Client: Here is the target, an archaeal MoaD/ThiS family protein: MKITVRLFGRYKDITGKDQIKLDISAGNTLRDVVDTFVKQYPVTEKDKSRMMVSKNKMYASFDTTIIEGDEITLSPPVVSGG

And here is the starting antibody Fv: VH: EVQLLESGGGLVQPGGSLRLSCAASGFSIIGYLISWVRQAPGKGLEWVSAIVGANGNTYYADSVKGRFTISRDNSKNTLYLQMNSLRAEDTAVYYCAKDIPPTGPFGFWGQGTLVTVSS VL: DIQMTQSPSSLSASVGDRVTITCRASQSISDELNWYQQKPGKAPKLLIYAAKTLQSGVPSRFSGSGSGTDFTLTISSLQPEDFATYYCQQSYDAAPTFGQGTKVEIK

This is the structural model for those sequences.
């Protein structure tokens, strides 16, 4: 399935865009979105387990299912306080 | 309507402990990032700690790391800040604030609870 | 950490004046900047997010502009109820930081 994701923080700089399309070839969860994004942008591998992910204006767990038309966002995790 | 109600503030001696609560209503904390933000008397705003309701991930400012612990109880729609080894510079009004995903501003704030650390 | 510097620290103005407050980030934060109003004894209130988007219920005399490192909050015609301290805050890094505040006093 094809999913449009909005990007925040340094992910906009890494991709050069404020949104991208991902082709989710297997599965239908937010984990699959994160895995696909990290494969396309390997510099984000360090973020994978803690990435901030939202579905339809709420943060959600990686096990959350998605469908085409869902509003999906990816943001870098909080690394340290400040 | 979205409401956040802080409680548990008070007077405590340096080195002491205090536990703050933030009772949320009108929304489920599971879907949001909830923060503690403090303001020392006559000073500006300082972010202290946050928790993501969905996965329980926690974050701390360097100034409180190792001394403060944020937690939540999703069944009570409440989050907590355990403050240990308190110092005079921790004296502040402590606000609980809910973000607005995905953009992340602090869209809703409680009225705050005062913590005074004094000999 | 991303440092946020507001200018001025305080100002006095008359009802009806156009007021501008600036906020500068120590690095580019794209448009991920928010503005808050705080009145004495009250919690902060969100005015503007994403640099220029007005929060629901905020009067249209408030506006925001800027991108990258330099941002401005404008009050087009100052009202008596606008006496407050204003804070900028970046959400580009998930560990947010605030400007030091700008106190607006009504003459």
């Amino acid at each position: 399935m094809k999913i449009t994701v909005r990007l925040f923080g340094r992910y906009k700089d890494i991709t050069g865009k404020d949104q991208i399309k991902l082709d989710i070839s297997a599965g239908n969860t937010l984990r699959d979105v994160v895995d696909t994004f990290v494969k396309q942008y390997p510099v984000t591998e360090k973020d994978k387990s803690r990435m901030m992910v939202s579905k339809n204006k709420m943060y959600a767990s990686f096990d959350t299912t998605i469908i085409e038309g869902d509003e999906i966002t990816l943001s870098p995790p909080v690394v340290s306080g400040g | 309507e979205v409401q956040l109600l802080e409680s548990g503030g008070g007077l405590v001696q340096p080195g002491g402990s205090l536990r703050l609560s933030c009772a949320a209503s009108g929304f489920s904390i599971i879907g949001y990032l909830i923060s503690w933000v403090r303001q020392a008397p006559g000073k500006g705003l300082e972010w202290v700690s946050a928790i993501v309701g969905a996965n329980g991930n926690t974050y701390y400012a360097d100034s409180v790391k190792g001394r403060f612990t944020i937690s939540r109880d999703n069944s009570k729609n409440t989050l907590y800040l355990q403050m240990n080894s308190l110092r005079a510079e921790d004296t502040a009004v402590y606000y609980c604030a809910k973000d607005i995903p995905p953009t992340g501003p602090f869209g809703f704030w409680g009225q705050g609870t005062l913590v005074t650390v004094s000999s | 950490d991303i440092q946020m510097t507001q200018s001025p620290s305080s100002l006095s103005a008359s009802v009806g004046d156009r007021v501008t407050i600036t906020c500068r980030a120590s690095q580019s934060i794209s448009d991920e900047l928010n503005w808050y109003q705080q009145k004495p004894g009250k919690a902060p209130k969100l005015l503007i997010y994403a640099a220029k988007t007005l929060q629901s219920g905020v009067p249209s005399r408030f506006s925001g502009s800027g991108s990258g490192t330099d941002f401005t909050l404008t009050i087009s015609s100052l009202q008596p109820e606008d006496f407050a301290t204003y804070y900028c805050q970046q959400s580009y890094d998930a560990a947010p930081t605030f400007g030091q505040g700008t106190k607006v006093e009504i003459k």

What does the site look like?

Consultant: VH meets target residues F8, R50, M52 and K57 through A60, while VL covers F8 through D13, and both reach V78. Numbering is sequential along each chain; binder residues carry VH or VL, and bare ones are the target's. Every structure and change in binding here is a prediction, not a measurement.

Client: In the first round, does the mutation VH P102V strengthen or weaken the modelled complex?

Consultant: It is predicted to weaken it. The proline in CDR-H3 rests against F8 and T73; valine leaves both for K57. The starting design remains the parent, meaning the best so far.

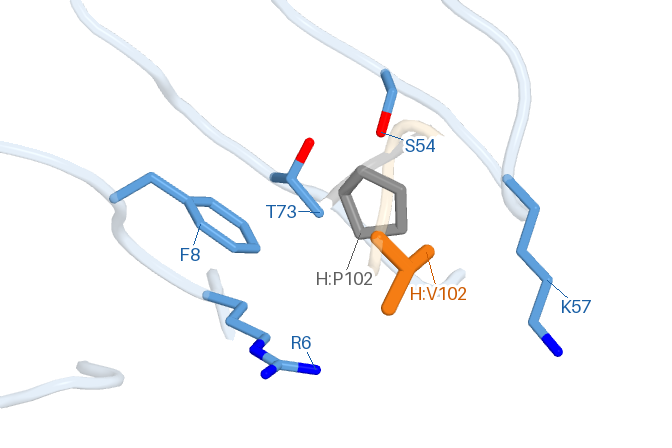
VH P102V near target F8, K57 and T73, with the old side chain gray, the new one orange and the target blue. These views use one predicted model apiece and draw its polar contacts as dashes; some don't hold up in repeat predictions, and the text doesn't count them.

Client: Would VH P102S/VL Y92D be expected to raise or lower binding?

Consultant: Lower it sharply, by prediction. Serine keeps F8 but loses T73. In CDR-L3, the tyrosine lies against G9 and R10 and hydrogen-bonds to D13; aspartate gains a backbone bond with R10 but puts negative charge beside D13. Repulsion may contribute, though the mutations aren't separated.

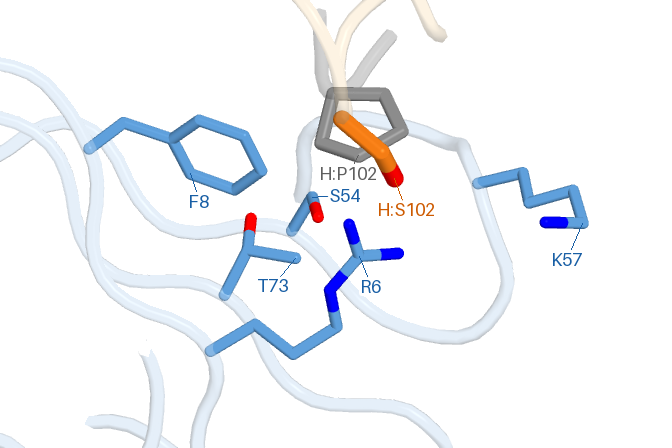
VH P102S near target F8 and T73.

Client: Is VH G31T predicted to bind less well than the parent?

Consultant: Yes, less well in the prediction. This CDR-H1 position keeps its backbone hydrogen bond to target Y59 and adds contact with M58, so the contacts don't explain the drop.

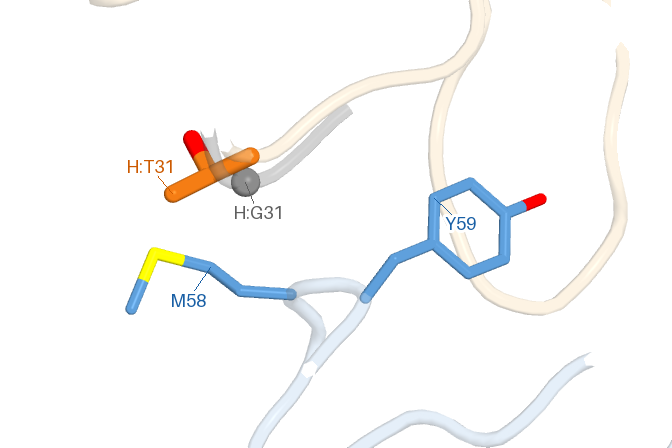
VH G31T beside target M58 and Y59.

Client: Imagine the parent with VH P102Q/VL A95V. How does affinity compare?

Consultant: Predicted affinity is lower. Glutamine retains F8 and T73 and adds K57, while valine meets V79 where alanine only skims V78. But neighbouring VH P101 loses K57 and M58, suggesting a disturbed CDR-H3.

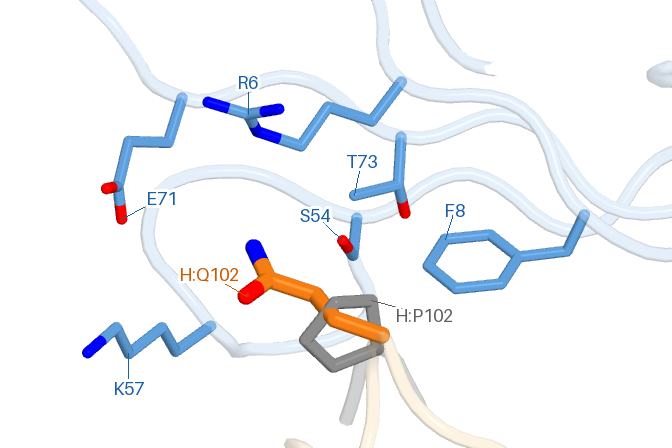
VH P102Q near target F8, K57 and T73.

Client: Is the predicted complex stronger or weaker with VL S30I?

Consultant: Weaker, as modelled. The CDR-L1 serine hydrogen-bonds to K12. Isoleucine touches K12 and D13 but cannot make that bond, and probably suits these charged neighbours poorly. VL E32 also loses contact with F8.

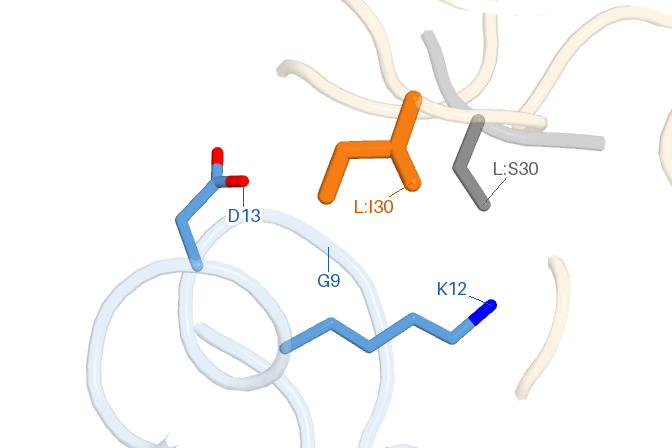
VL S30I beside target K12 and D13.

Client: Is VH G31R/VL Y92H predicted to raise or lower binding?

Consultant: It is expected to lower it. Arginine, like threonine, keeps the backbone bond to target Y59 and adds M58. Histidine preserves the bond to D13 but loses R10. Either could be responsible, and the parent is still the starting design.

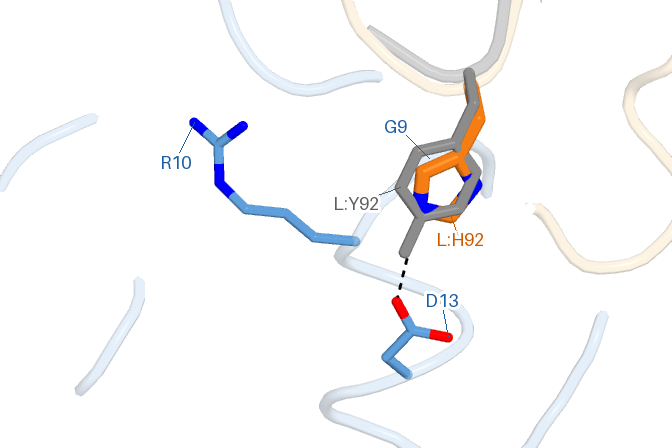
VL Y92H near target G9, R10 and D13.

Client: Is VH N57F/VL A94P expected to bind less well?

Consultant: No, it is predicted to bind better. In CDR-H2, asparagine hardly reaches R50, whereas phenylalanine lies against R50 and F62. In CDR-L3, proline extends alanine's contact with V78 to P76 and P77. Both plausibly bury more nonpolar surface, though neither can be credited alone. The pair is carried into the new parent.

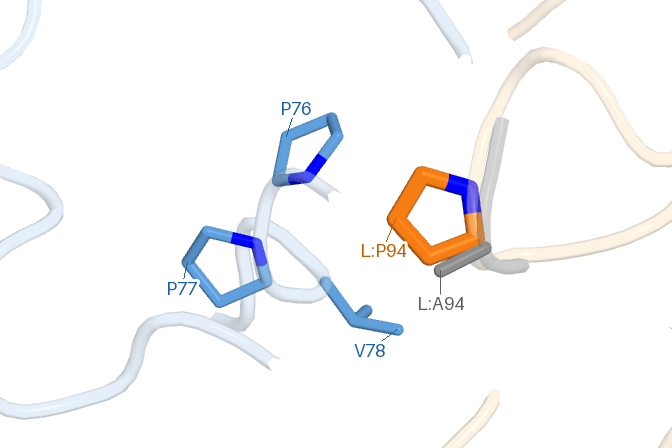
VL A94P against target P76, P77 and V78.

Client: Suppose that parent also has VH T103E. How does affinity compare?

Consultant: Predicted affinity is higher. Threonine only brushes R6 and F8 in this parent; the longer, negatively charged glutamate forms a salt bridge with R6, the likely source of the gain. This mutation joins the parent too.

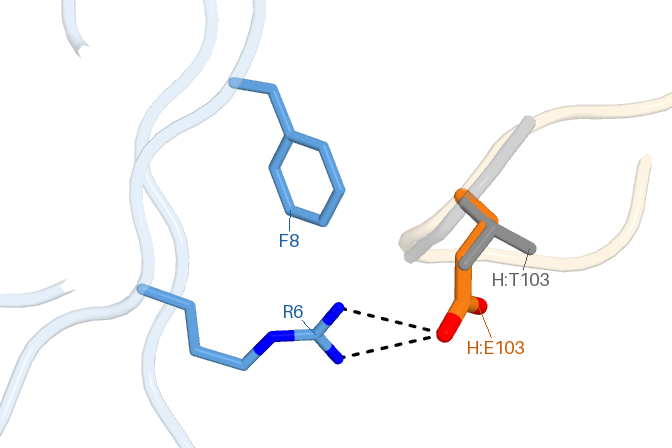
VH T103E near target R6 and F8.

Client: Is VH F57T/VL P94T predicted to strengthen or weaken the complex?

Consultant: It weakens the modelled complex. The VH threonine loses R50 and finds no lasting partner, while the VL threonine trades P76, P77 and V78 for V79. Small polar side chains seem to cover these surfaces less well than the rings.

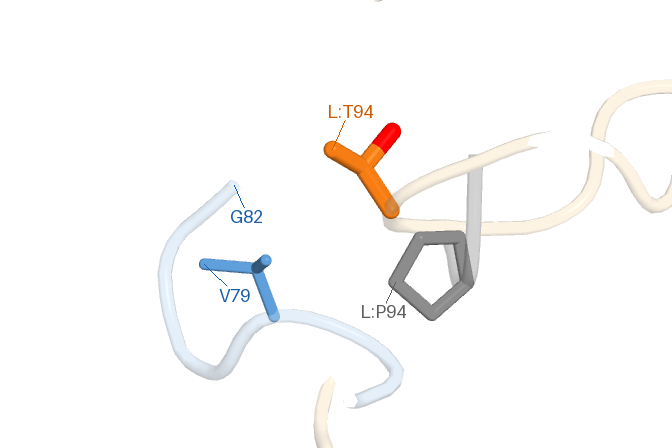
VL P94T near target V79 and G82, with the old binder laid onto the new pose.

Client: Would VH Y59T/P102K be expected to raise or lower binding?

Consultant: Lower it greatly, by prediction. Shrinking the CDR-H2 tyrosine keeps V78 but gives up M52. Lysine retains F8 and T73, touches R6 and forms a salt bridge with E71, yet VH E103 switches from R6 to K57. The new charge pairs apparently don't offset the losses.

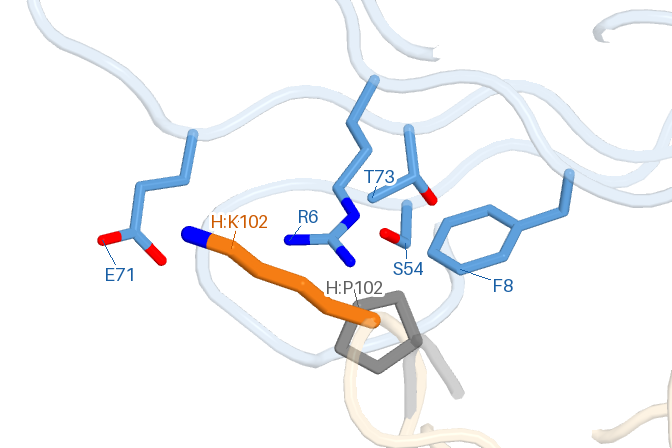
VH P102K near target R6, F8, E71 and T73.

Client: Is VH P101Y predicted to bind less well than the parent?

Consultant: Yes, it is expected to bind far less well. Proline nestles against target K57, M58 and Y59, whereas tyrosine finds no stable contact. VH P102 shifts from F8 toward that stretch, and VH D99 loses its hydrogen bond to target Y59. The proline probably holds the loop in shape.

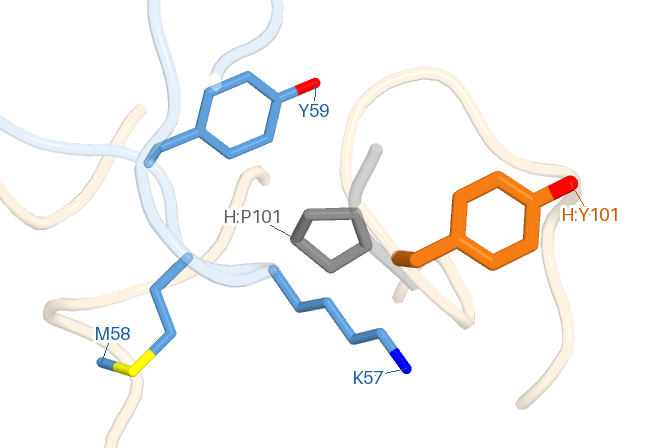
VH P101Y near target K57, M58 and Y59.

Client: Picture the parent with VH P101N/E103W. Where does affinity land?

Consultant: Lower, in the prediction. Asparagine keeps none of proline's contacts, and VH D99 again lets go of target Y59. Tryptophan reaches F8, M52 and S75, and its backbone hydrogen-bonds to target Y59, but the R6 salt bridge is gone.

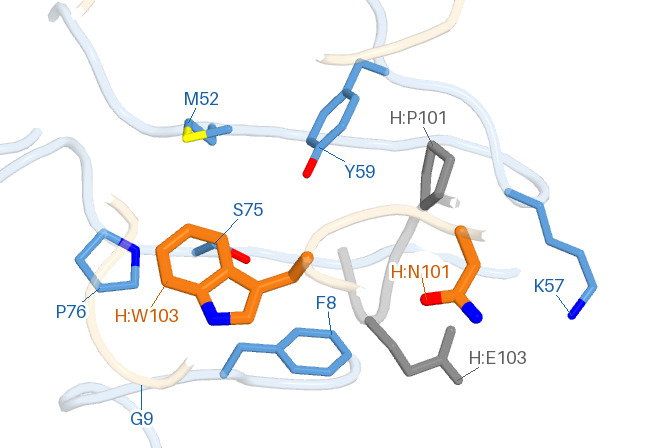
VH E103W and P101N near target F8, M52, K57, Y59 and S75.

Client: Does VL E32K strengthen or weaken the modelled complex?

Consultant: It is predicted to weaken it greatly. This CDR-L1 glutamate sits against F8, hydrogen-bonds to the G9 backbone and forms a salt bridge with K12. Lysine merely grazes F8 and is probably repelled by K12, which also loses its bond to VL S30.

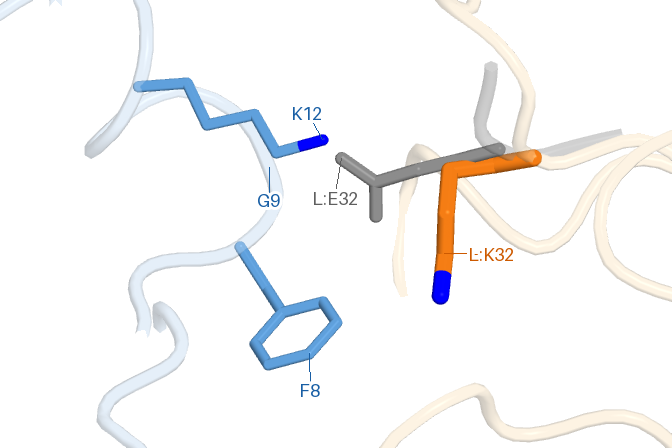
VL E32K near target F8, G9 and K12.

Client: Is VH F57Y/E103W expected to raise or lower binding?

Consultant: It is predicted to lower it. Tyrosine keeps R50 and adds a hydrogen bond to the S49 backbone, while tryptophan exchanges the R6 salt bridge for contact with F8. I suspect the lost bridge, but neither mutation is tested alone.

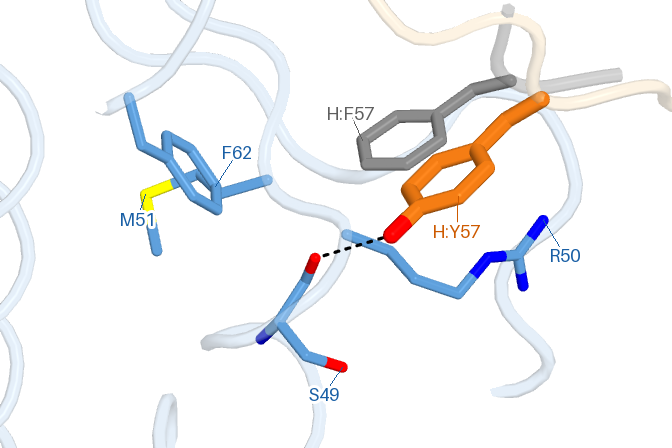
VH F57Y beside target S49 and R50.

Client: Is VL E32T/Y92S predicted to bind less well?

Consultant: Yes, far less well as computed. Both short replacements make only glancing contact around G9. The salt bridge to K12 and the hydrogen bonds to G9 and D13 disappear, as does the bond from VL S30. This patch seems to need both reach and matching polar groups.

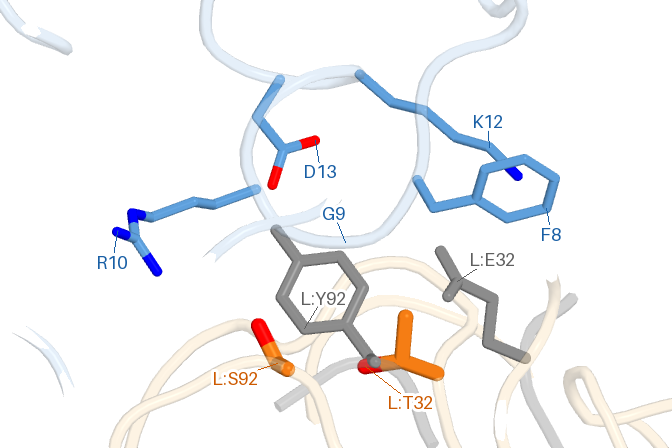
VL Y92S and E32T near target F8, G9, R10, K12 and D13.

Client: Imagine changing only VH P101Q. How does affinity compare?

Consultant: Predicted affinity is lower. Glutamine scarcely reaches K57 and loses target M58 and Y59. VH P102 moves toward them and VH D99 loses its hydrogen bond, again suggesting that the loop depends on proline.

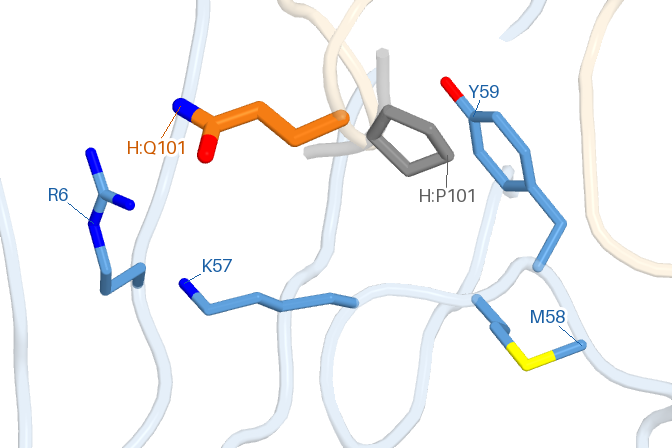
VH P101Q near target K57, M58 and Y59.

Client: Which design comes out best overall?

Consultant: The one carrying VH N57F/T103E and VL A94P, with a confidently modelled interface and far better predicted binding than the start. Its sequence is: VH: EVQLLESGGGLVQPGGSLRLSCAASGFSIIGYLISWVRQAPGKGLEWVSAIVGANGFTYYADSVKGRFTISRDNSKNTLYLQMNSLRAEDTAVYYCAKDIPPEGPFGFWGQGTLVTVSS VL: DIQMTQSPSSLSASVGDRVTITCRASQSISDELNWYQQKPGKAPKLLIYAAKTLQSGVPSRFSGSGSGTDFTLTISSLQPEDFATYYCQQSYDPAPTFGQGTKVEIK

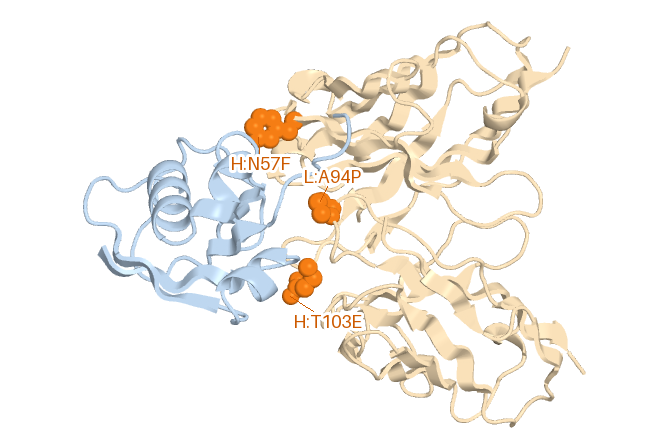
The final complex, with the target pale blue, the binder pale orange and side chains that differ from the start as orange spheres.

Client: So what does this target want from a binder?

Consultant: The predictions favor acids facing its basic residues: VH E103 at R6, and VL D31 and E32 at K12, supported by a hydrogen bond from VL S30. They favor a compact CDR-H3, with VH P101 against K57 through Y59, VH P102 against F8 and T73, and VH D99 bonded to target Y59, whose backbone pairs with VH G31.

Rings do well elsewhere, though the evidence comes from paired mutations: VL Y92 at G9, R10 and D13, VH F57 at R50, VH Y59 at M52 and V78, and VL P94 along P76 through V78.

The predictions argue against replacing either CDR-H3 proline, enlarging VH G31, shrinking those rings, placing like charges beside K12 or D13, or trading polar bonds at R6 and K12 for nonpolar bulk.